A leucine in a loop of the target, a nuclear transport factor 2 family protein from Cytophagales, was gripped by both CDR1 and the framework of the starting nanobody. All structures and binding outcomes described here were computed predictions, not measurements.

Target sequence: MSALAIQQTIETYINAYNNFDVEGMVAQLHPEIEFENVADGEITLSLKGLDAFKAQAQDATKYFTKREQKITQLTIVNNTAEAQLDYTAIVAIDLLNGLKAGDKLDLKGKSVFTFEDGKILKLQDYS

Starting nanobody: QVQLQESGGGLVQAGGSLRLSCAASGRTSRIVAIGWFRQAPGKEREFVATILGSGGSTYYTDSVKGRFTISRDNAKNTVYLQMNSLKPDDTAVYYCAAAVNIGTSFKSENGYHYWGQGTQVTVSS

Backbone model:
Amino acid sequence: MSALAIQQTIETYINAYNNFDVEGMVAQLHPEIEFENVADGEITLSLKGLDAFKAQAQDATKYFTKREQKITQLTIVNNTAEAQLDYTAIVAIDLLNGLKAGDKLDLKGKSVFTFEDGKILKLQDYS
Amino acid sequence: QVQLQESGGGLVQAGGSLRLSCAASGRTSRIVAIGWFRQAPGKEREFVATILGSGGSTYYTDSVKGRFTISRDNAKNTVYLQMNSLKPDDTAVYYCAAAVNIGTSFKSENGYHYWGQGTQVTVSS
Repeated sequence: MSALAIQQTIETYINAYNNFDVEGMVAQLHPEIEFENVADGEITLSLKGLDAFKAQAQDATKYFTKREQKITQLTIVNNTAEAQLDYTAIVAIDLLNGLKAGDKLDLKGKSVFTFEDGKILKLQDYS
Repeated sequence: QVQLQESGGGLVQAGGSLRLSCAASGRTSRIVAIGWFRQAPGKEREFVATILGSGGSTYYTDSVKGRFTISRDNAKNTVYLQMNSLKPDDTAVYYCAAAVNIGTSFKSENGYHYWGQGTQVTVSS
């Protein structure tokens, strides 16, 4: 898979994420997708398969009124890409950790994409 | 880390009530939601209820709506599951679990990172 095709797939995925377009996100994924969220060195979410990913992604849209991932650096080696990201969001609901509806989040993170058969096979989000 | 300890399980006749408690300790500031799950012998663990904030949303599986109430004591880092009108089909080990990721599904066990040891609830006919 070319570096250009990898970059275009990642940009399409992130644009779909930013627009709350779950079908657009899922369209970029391999049927055997493995997703991990890693926060403070711990895996805090792990999903396997399109159905699990889609259910999670649909629920996640309910907790934000705005969300944006912005790529600040993209490094592609073979079938793996690392995106450095600025993440901003506005929460839609109160949460047990003290966040209130309307609170803004502004975080830096990294996403690692592994490709197979022209699709994202593994996605690891780090924060 | 986060530690969770369930209590309040036991044996009760059908139609009776129990209140389960989930006490959270450790790095509790990371917790965005606390949920209850249950596992009957030979079955998969299933979602029961979850709570997201002091004034936040609660969610229940359909089979417990109207009978179970999830609540939180803000002062004690404790979540409760009040179980009324208990049925033999409610017999299971009940687990509390804590989610630490805002973008998770709070109705699926996959969204929960920290788990308690479980408490047995047995409902006799």

That leucine was Leu96 (numbering is sequential along each chain, not by an antibody scheme). The site also included a helical stretch from Gln56 to Tyr63 and a strand from Glu42 to Leu47. Each trial altered the best nanobody so far, called the reference, and substitutions were carried forward only where stated.

## Trial 1: Ile102Val

Ile102 in CDR3, which lay against target Phe64 and Leu95, was shortened to valine. Predicted binding was weaker. The nanobody could not be placed reliably, perhaps because the missing methyl group had helped anchor CDR3.

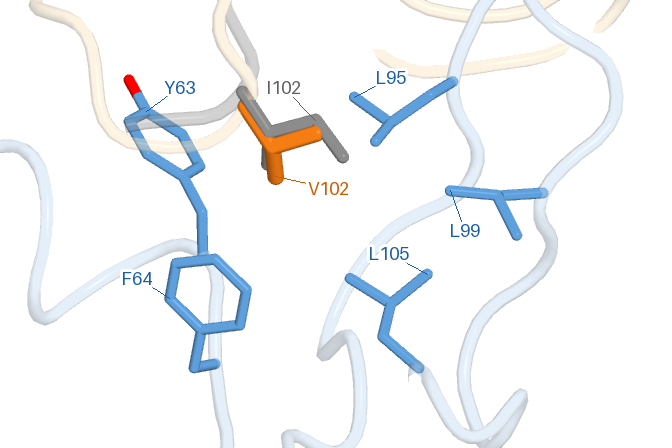
Ile102Val near target Phe64 and Leu95, with the old side chain gray, the new one orange and target residues blue. In every panel, a dashed line is a polar contact in that particular model; the text counts only contacts that most of the models share.

## Trial 2: Ser29Met, Val100Leu and Gly111Phe

Ser29 in CDR1 grazed target Asn97, while in CDR3 Val100 rested on target Thr44 and Gly111 brushed Leu45. Enlarging all three was predicted to impair binding severely. No dependable binding orientation emerged; crowding was plausible, but could not be traced to one substitution.

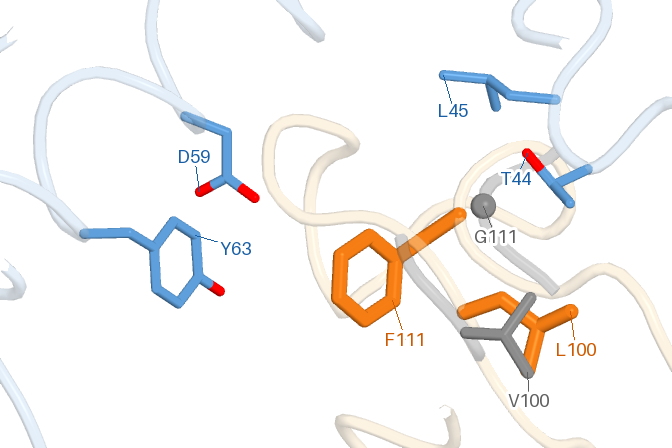
Val100Leu and Gly111Phe with target Thr44 and Leu45.

## Trial 3: Ile34Leu

Ile34 in CDR1, in contact with target Leu96, became leucine. Predicted affinity was essentially unchanged. Leucine kept the contact, and binder Tyr114 gained packing against target Glu42. Either branched hydrocarbon apparently suited position 34.

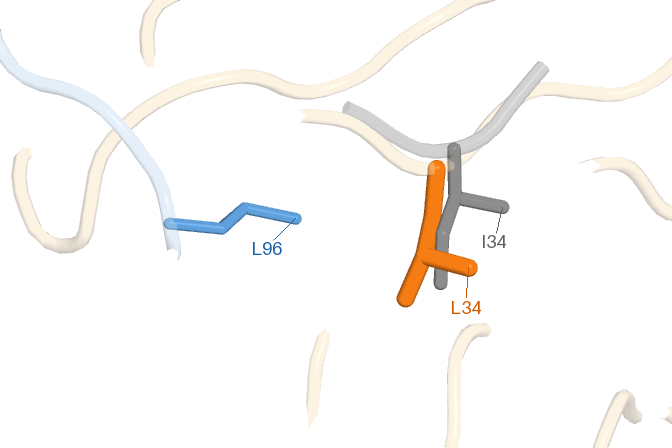
Ile34Leu beside target Leu96.

## Trial 4: Thr104Val

Thr104 in CDR3 only skimmed target Leu45, Gln56 and Tyr63. The valine variant came out ahead in the prediction and became the reference. Its backbone hydrogen-bonded to Tyr63, binder Asn101 gained hydrogen bonds to target Asn37 and Thr44, and binder Lys107 no longer sat close to the like-charged target Lys62. Removing the hydroxyl may have let the loop settle differently.

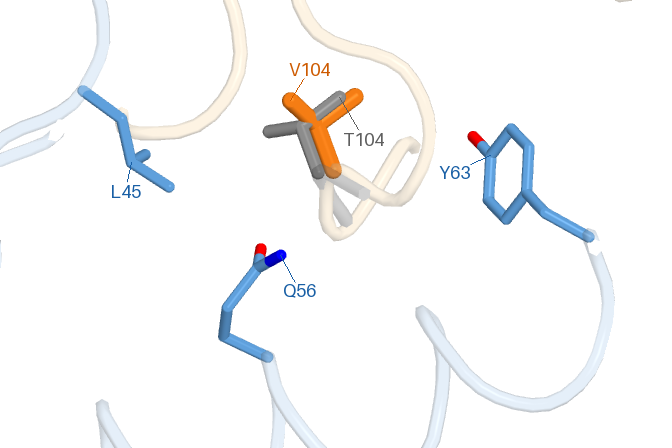
Thr104Val among target Leu45, Gln56 and Tyr63.

## Trial 5: Asn110Pro

Asn110 in CDR3, by then in faint contact with target Leu45 and Leu47, was replaced by proline. Predicted affinity rose, and the substitution was kept. The proline ring settled against Leu47, probably offering a better nonpolar match while stiffening the loop.

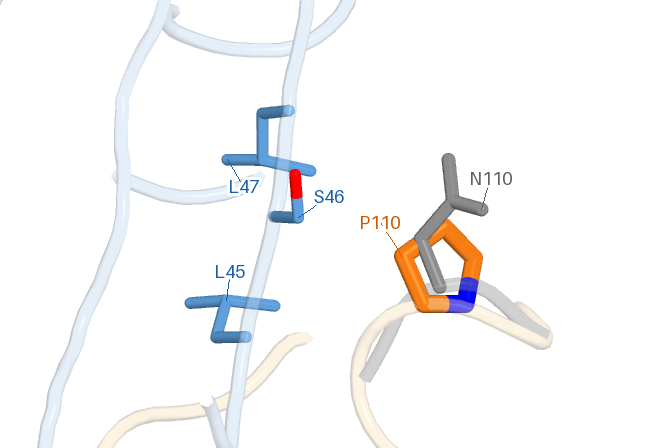
Asn110Pro alongside target Leu45, Ser46 and Leu47.

## Trial 6: Ile102Val

Valine was tried again at CDR3 position 102, where isoleucine now met target Tyr63, Phe64 and Leu95. It underperformed in silico. Valine retained Phe64 and Leu95 but lost Tyr63, suggesting that this hydrophobic patch needed the longer side chain.

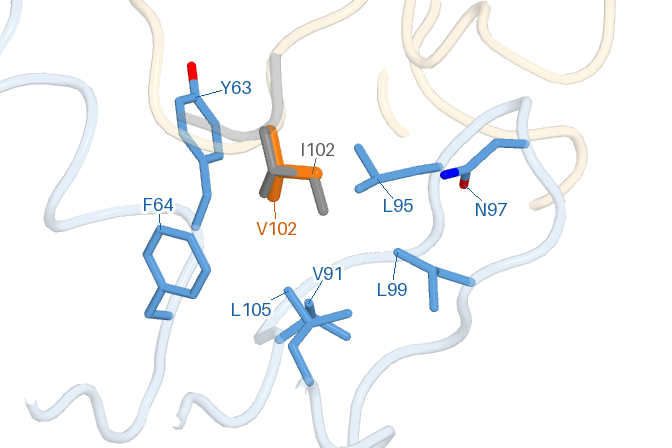
Ile102Val with target Tyr63, Phe64 and Leu95.

## Trial 7: Arg30Glu

Arg30 in CDR1 formed a salt bridge with target Glu42. Reversing its charge weakened predicted binding. Glutamate found no lasting partner and was presumably repelled by Glu42.

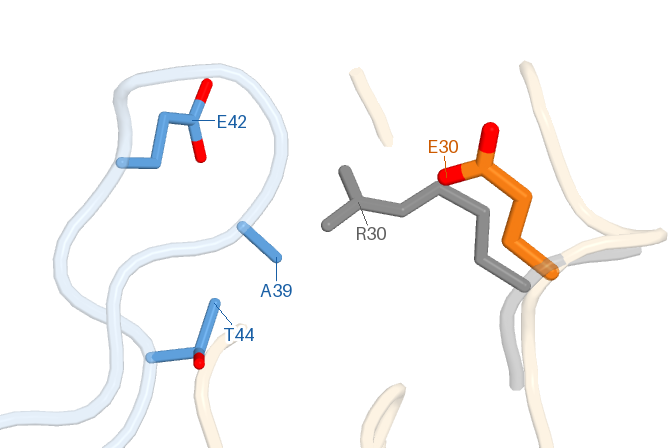
Arg30Glu near target Glu42 and Thr44.

## Trial 8: Phe106Tyr

Phe106 in CDR3 leaned on target Tyr63. The tyrosine variant came out level in the prediction. Its ring made the same contact, and the added hydroxyl appeared to contribute little.

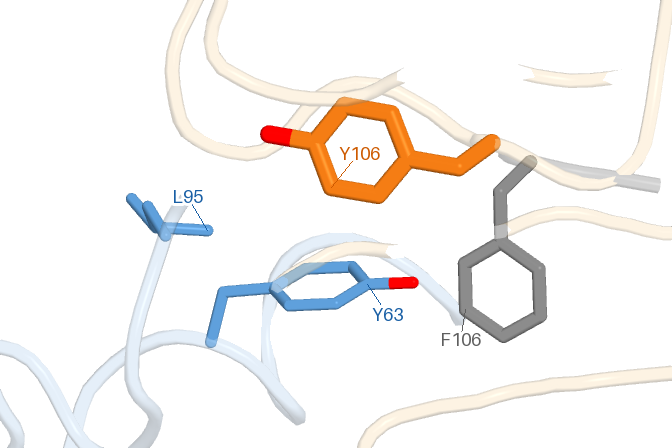
Phe106Tyr with target Tyr63 and Leu95.

## Trial 9: Val104Gly

Val104 in CDR3, whose backbone hydrogen-bonded to target Tyr63, became glycine. Predicted affinity held steady. That bond survived, and nearby contacts shifted: binder Ile102 reached target Leu105, while at target Asp59 a backbone hydrogen bond from binder Phe106 replaced packing by Ser105. Valine's earlier advantage therefore probably came from removing threonine rather than from its own packing.

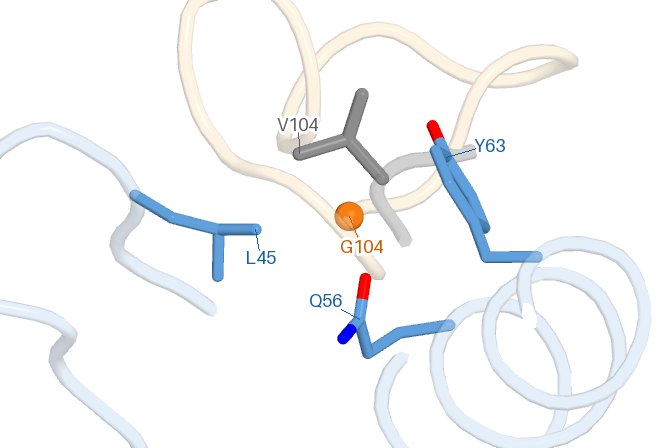
Val104Gly among target Leu45, Gln56 and Tyr63.

## Trial 10: Ile51Leu, Tyr59Gln and Phe106Tyr

In CDR2, Ile51 scarcely reached target Leu96 and Tyr59 had no persistent partner; Phe106 in CDR3 lay on target Tyr63. The triple variant outperformed the reference in silico and replaced it. Binder Leu51 packed against Leu96, Gln59 hydrogen-bonded to Tyr63, and Tyr106 preserved the ring contact. Binder Ile102 also gained target Leu99 and Leu105. Because Phe106Tyr alone had been neutral, the CDR2 changes were the likelier contributors, though neither was isolated.

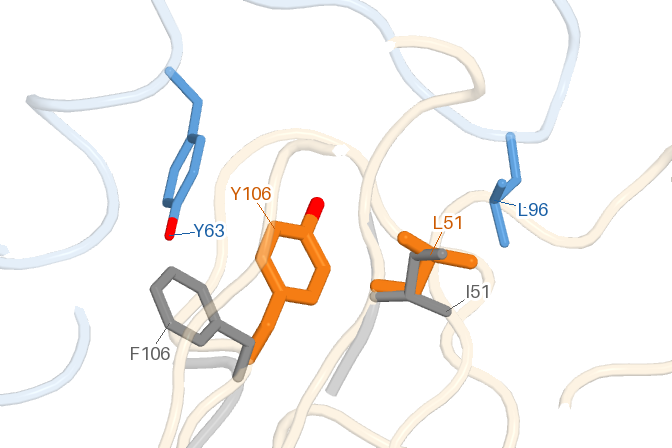
Phe106Tyr and Ile51Leu with target Tyr63 and Leu96.

## Trial 11: Ile34Glu

Glutamate replaced Ile34 of CDR1, which bordered target Leu96. The change was predicted to impair binding. Glutamate still touched Leu96, but binder Leu51 lost its hold there. A charge was probably costly in a cluster that had accepted isoleucine and leucine alike.

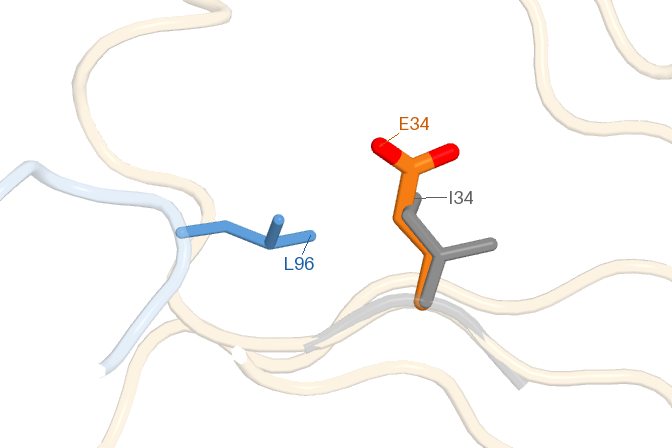
Ile34Glu beside target Leu96.

## Trial 12: Ile102Trp and Tyr106Arg

In CDR3, Ile102 nestled among target Phe64, Leu95, Leu99 and Leu105, and Tyr106 met target Tyr63. With tryptophan and arginine in their places, predicted affinity fell sharply. The nanobody's position became uncertain. Tryptophan may have overfilled the pocket, or arginine may have been a poor substitute for the ring.

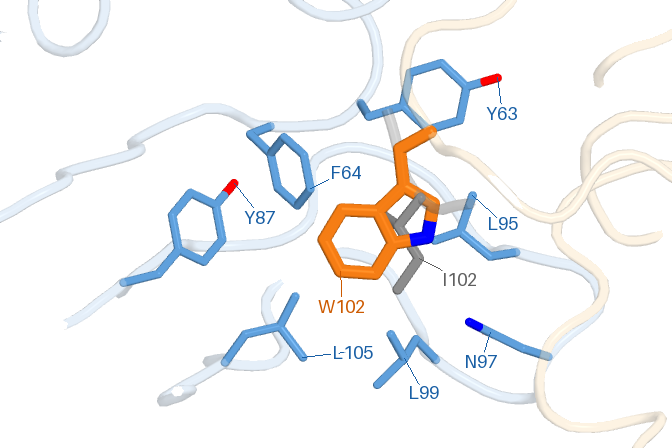
Ile102Trp among target Phe64, Leu95, Leu99 and Leu105.

## Trial 13: Gly103Ala and Tyr114Ile

In CDR3, Gly103 lightly touched target Ala60, Tyr63 and Phe64, and Tyr114 hydrogen-bonded to target Glu42. The double variant came out behind in the prediction. Binder Ala103 and Val104 gained packing on target Phe64 and Leu45, respectively, but Ile114 made no sustained contact. Binder His113 lost its bond to Glu42, Asn101 its bond to the target Thr44 backbone, and Ile102 its contact with Leu105. These losses seemingly outweighed the gains, and either substitution could have been responsible.

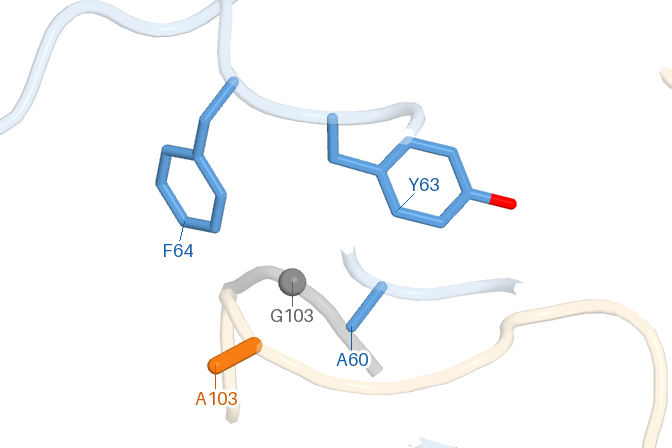
Gly103Ala near target Ala60, Tyr63 and Phe64.

## Trial 14: Arg30Ile and Ser54Asp

Arg30 in CDR1 now only grazed target Glu42, and Ser54 in CDR2 brushed target Leu96 and Lys100. Together the substitutions were predicted to improve binding, and both were retained. The contacts did not explain this: binder Ile30 had no regular partner, Asp54 remained marginal to Leu96, and Tyr114 lost its bond to Glu42. Position 30 apparently could do without a positive charge, although a negative one had been unfavorable.

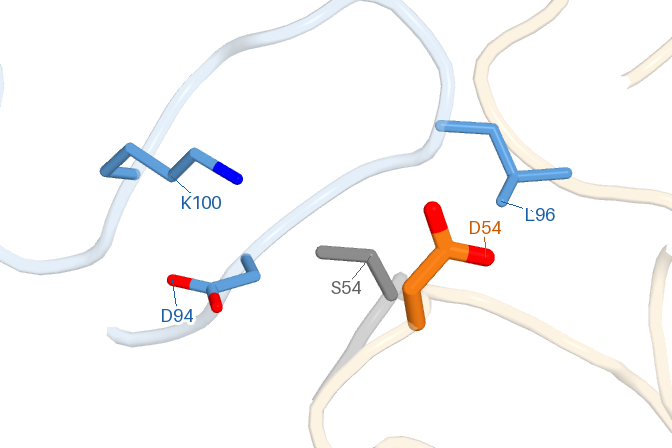
Ser54Asp near target Asp94, Leu96 and Lys100.

## Trial 15: Pro110Asn and His113Arg

In CDR3, Pro110 sat against target Leu47, while His113 hydrogen-bonded to target Glu42 and the Ile43 backbone and packed against Thr44. Predicted binding was weaker for the double variant. Asparagine still met Leu47; arginine formed a salt bridge with Glu42 and kept the Ile43 bond, but lost Thr44. Giving up proline may have contributed, in line with trial 5.

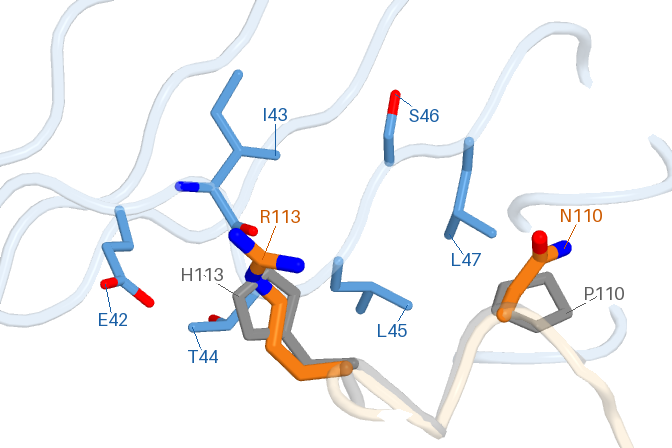
Pro110Asn and His113Arg along target Glu42 to Leu47.

## Trial 16: Gly111Leu

Gly111 in CDR3, at the fringe of target Leu45, became leucine. This variant fell far behind in the prediction. Leucine packed against Leu45, and binder His113 and Tyr114 gained contacts with target Glu42. However, binder Gln59 lost target Tyr63, and Ile102 lost target Leu99 and Leu105. Bulk here probably displaced the loop, which would also fit the phenylalanine in trial 2.

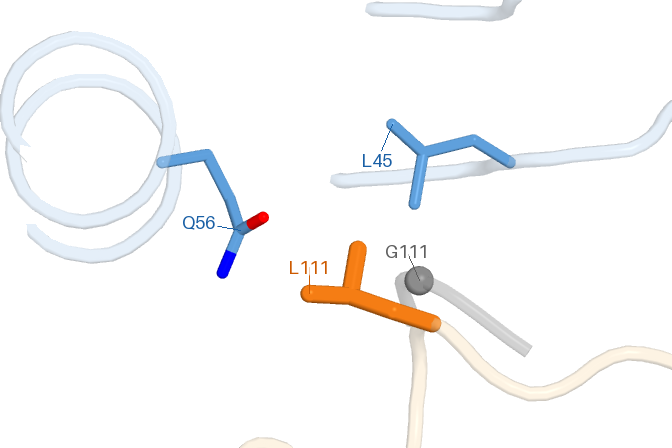
Gly111Leu with target Leu45 and Gln56.

## Trial 17: Ile31Arg

Ile31 in CDR1 shared a main-chain hydrogen bond with target Asn97. Predicted affinity fell with arginine. The bond persisted, so the contacts offered no explanation.

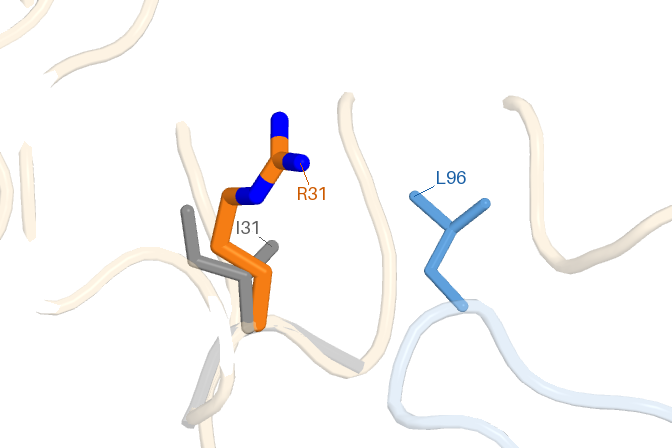
Ile31Arg near target Leu96.

## Trial 18: Val32Pro and Leu51Ile

Val32 in CDR1 packed against target Leu95 and Asn97 and shared a main-chain hydrogen bond with Leu96, which Leu51 in CDR2 also touched. The pair of substitutions underperformed in silico. Proline kept Leu95 and the bond but lost Asn97, and isoleucine drew back from Leu96. Binder Leu52 gained target Tyr63, but both it and Ile102 lost Leu95, and binder Arg27 lost its salt bridge to target Asp40. The grip on the target loop seemed to loosen, through either change or both.

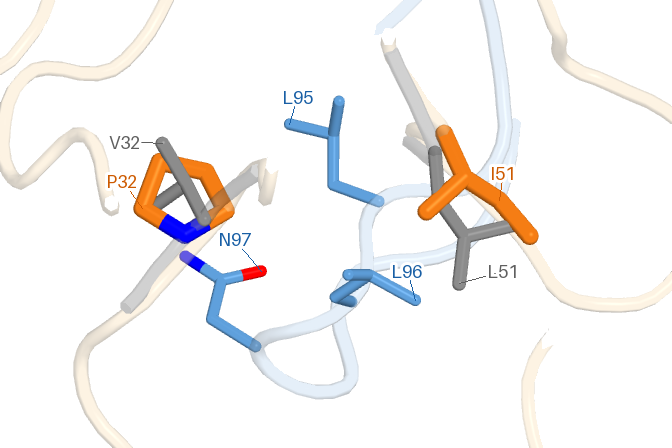
Val32Pro and Leu51Ile with target Leu95, Leu96 and Asn97.

## The final design and the target's preferences

The best design came from trial 14 and carried Arg30Ile, Ile51Leu, Ser54Asp, Tyr59Gln, Thr104Val, Phe106Tyr and Asn110Pro. Its interface was modelled with confidence, and its predicted binding was far stronger than that of the starting nanobody.

Final sequence: QVQLQESGGGLVQAGGSLRLSCAASGRTSIIVAIGWFRQAPGKEREFVATLLGDGGSTQYTDSVKGRFTISRDNAKNTVYLQMNSLKPDDTAVYYCAAAVNIGVSYKSEPGYHYWGQGTQVTVSS

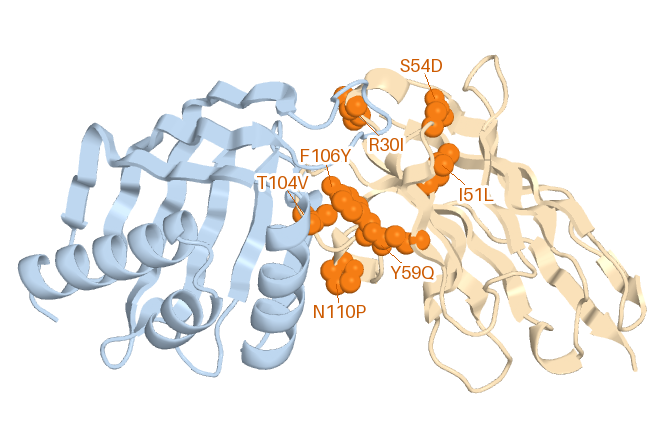
The final complex, with the target pale blue, the binder pale orange and side chains that differ from the start as orange spheres.

The predictions favored a close nonpolar fit around the target's Leu95–Leu96 loop. The binder supplied valine at 32, isoleucine or leucine at 34 and leucine at 51 and 52, with main-chain hydrogen bonds from 31, 32 and 52. Isoleucine at 102 best fitted the pocket lined by target Phe64, Leu95, Leu99 and Leu105.

Target Tyr63 was suited by an aromatic ring at binder position 106, and valine or glycine served equally at 104. Along the target strand, the favored design placed proline at 110 against Leu47, kept glycine at 111, and used Asn101 and His113 for hydrogen bonds to Glu42, Ile43 and Thr44.

The predictions disfavored glutamate at binder positions 30 and 34, arginine at 31, a shorter side chain at 102 and bulk at 111. Tryptophan at 102, arginine at 106 and proline at 32 were also suspect, though tested only in combinations. New contacts brought no predicted benefit when they came at the expense of the grip on the hydrophobic pocket and loop.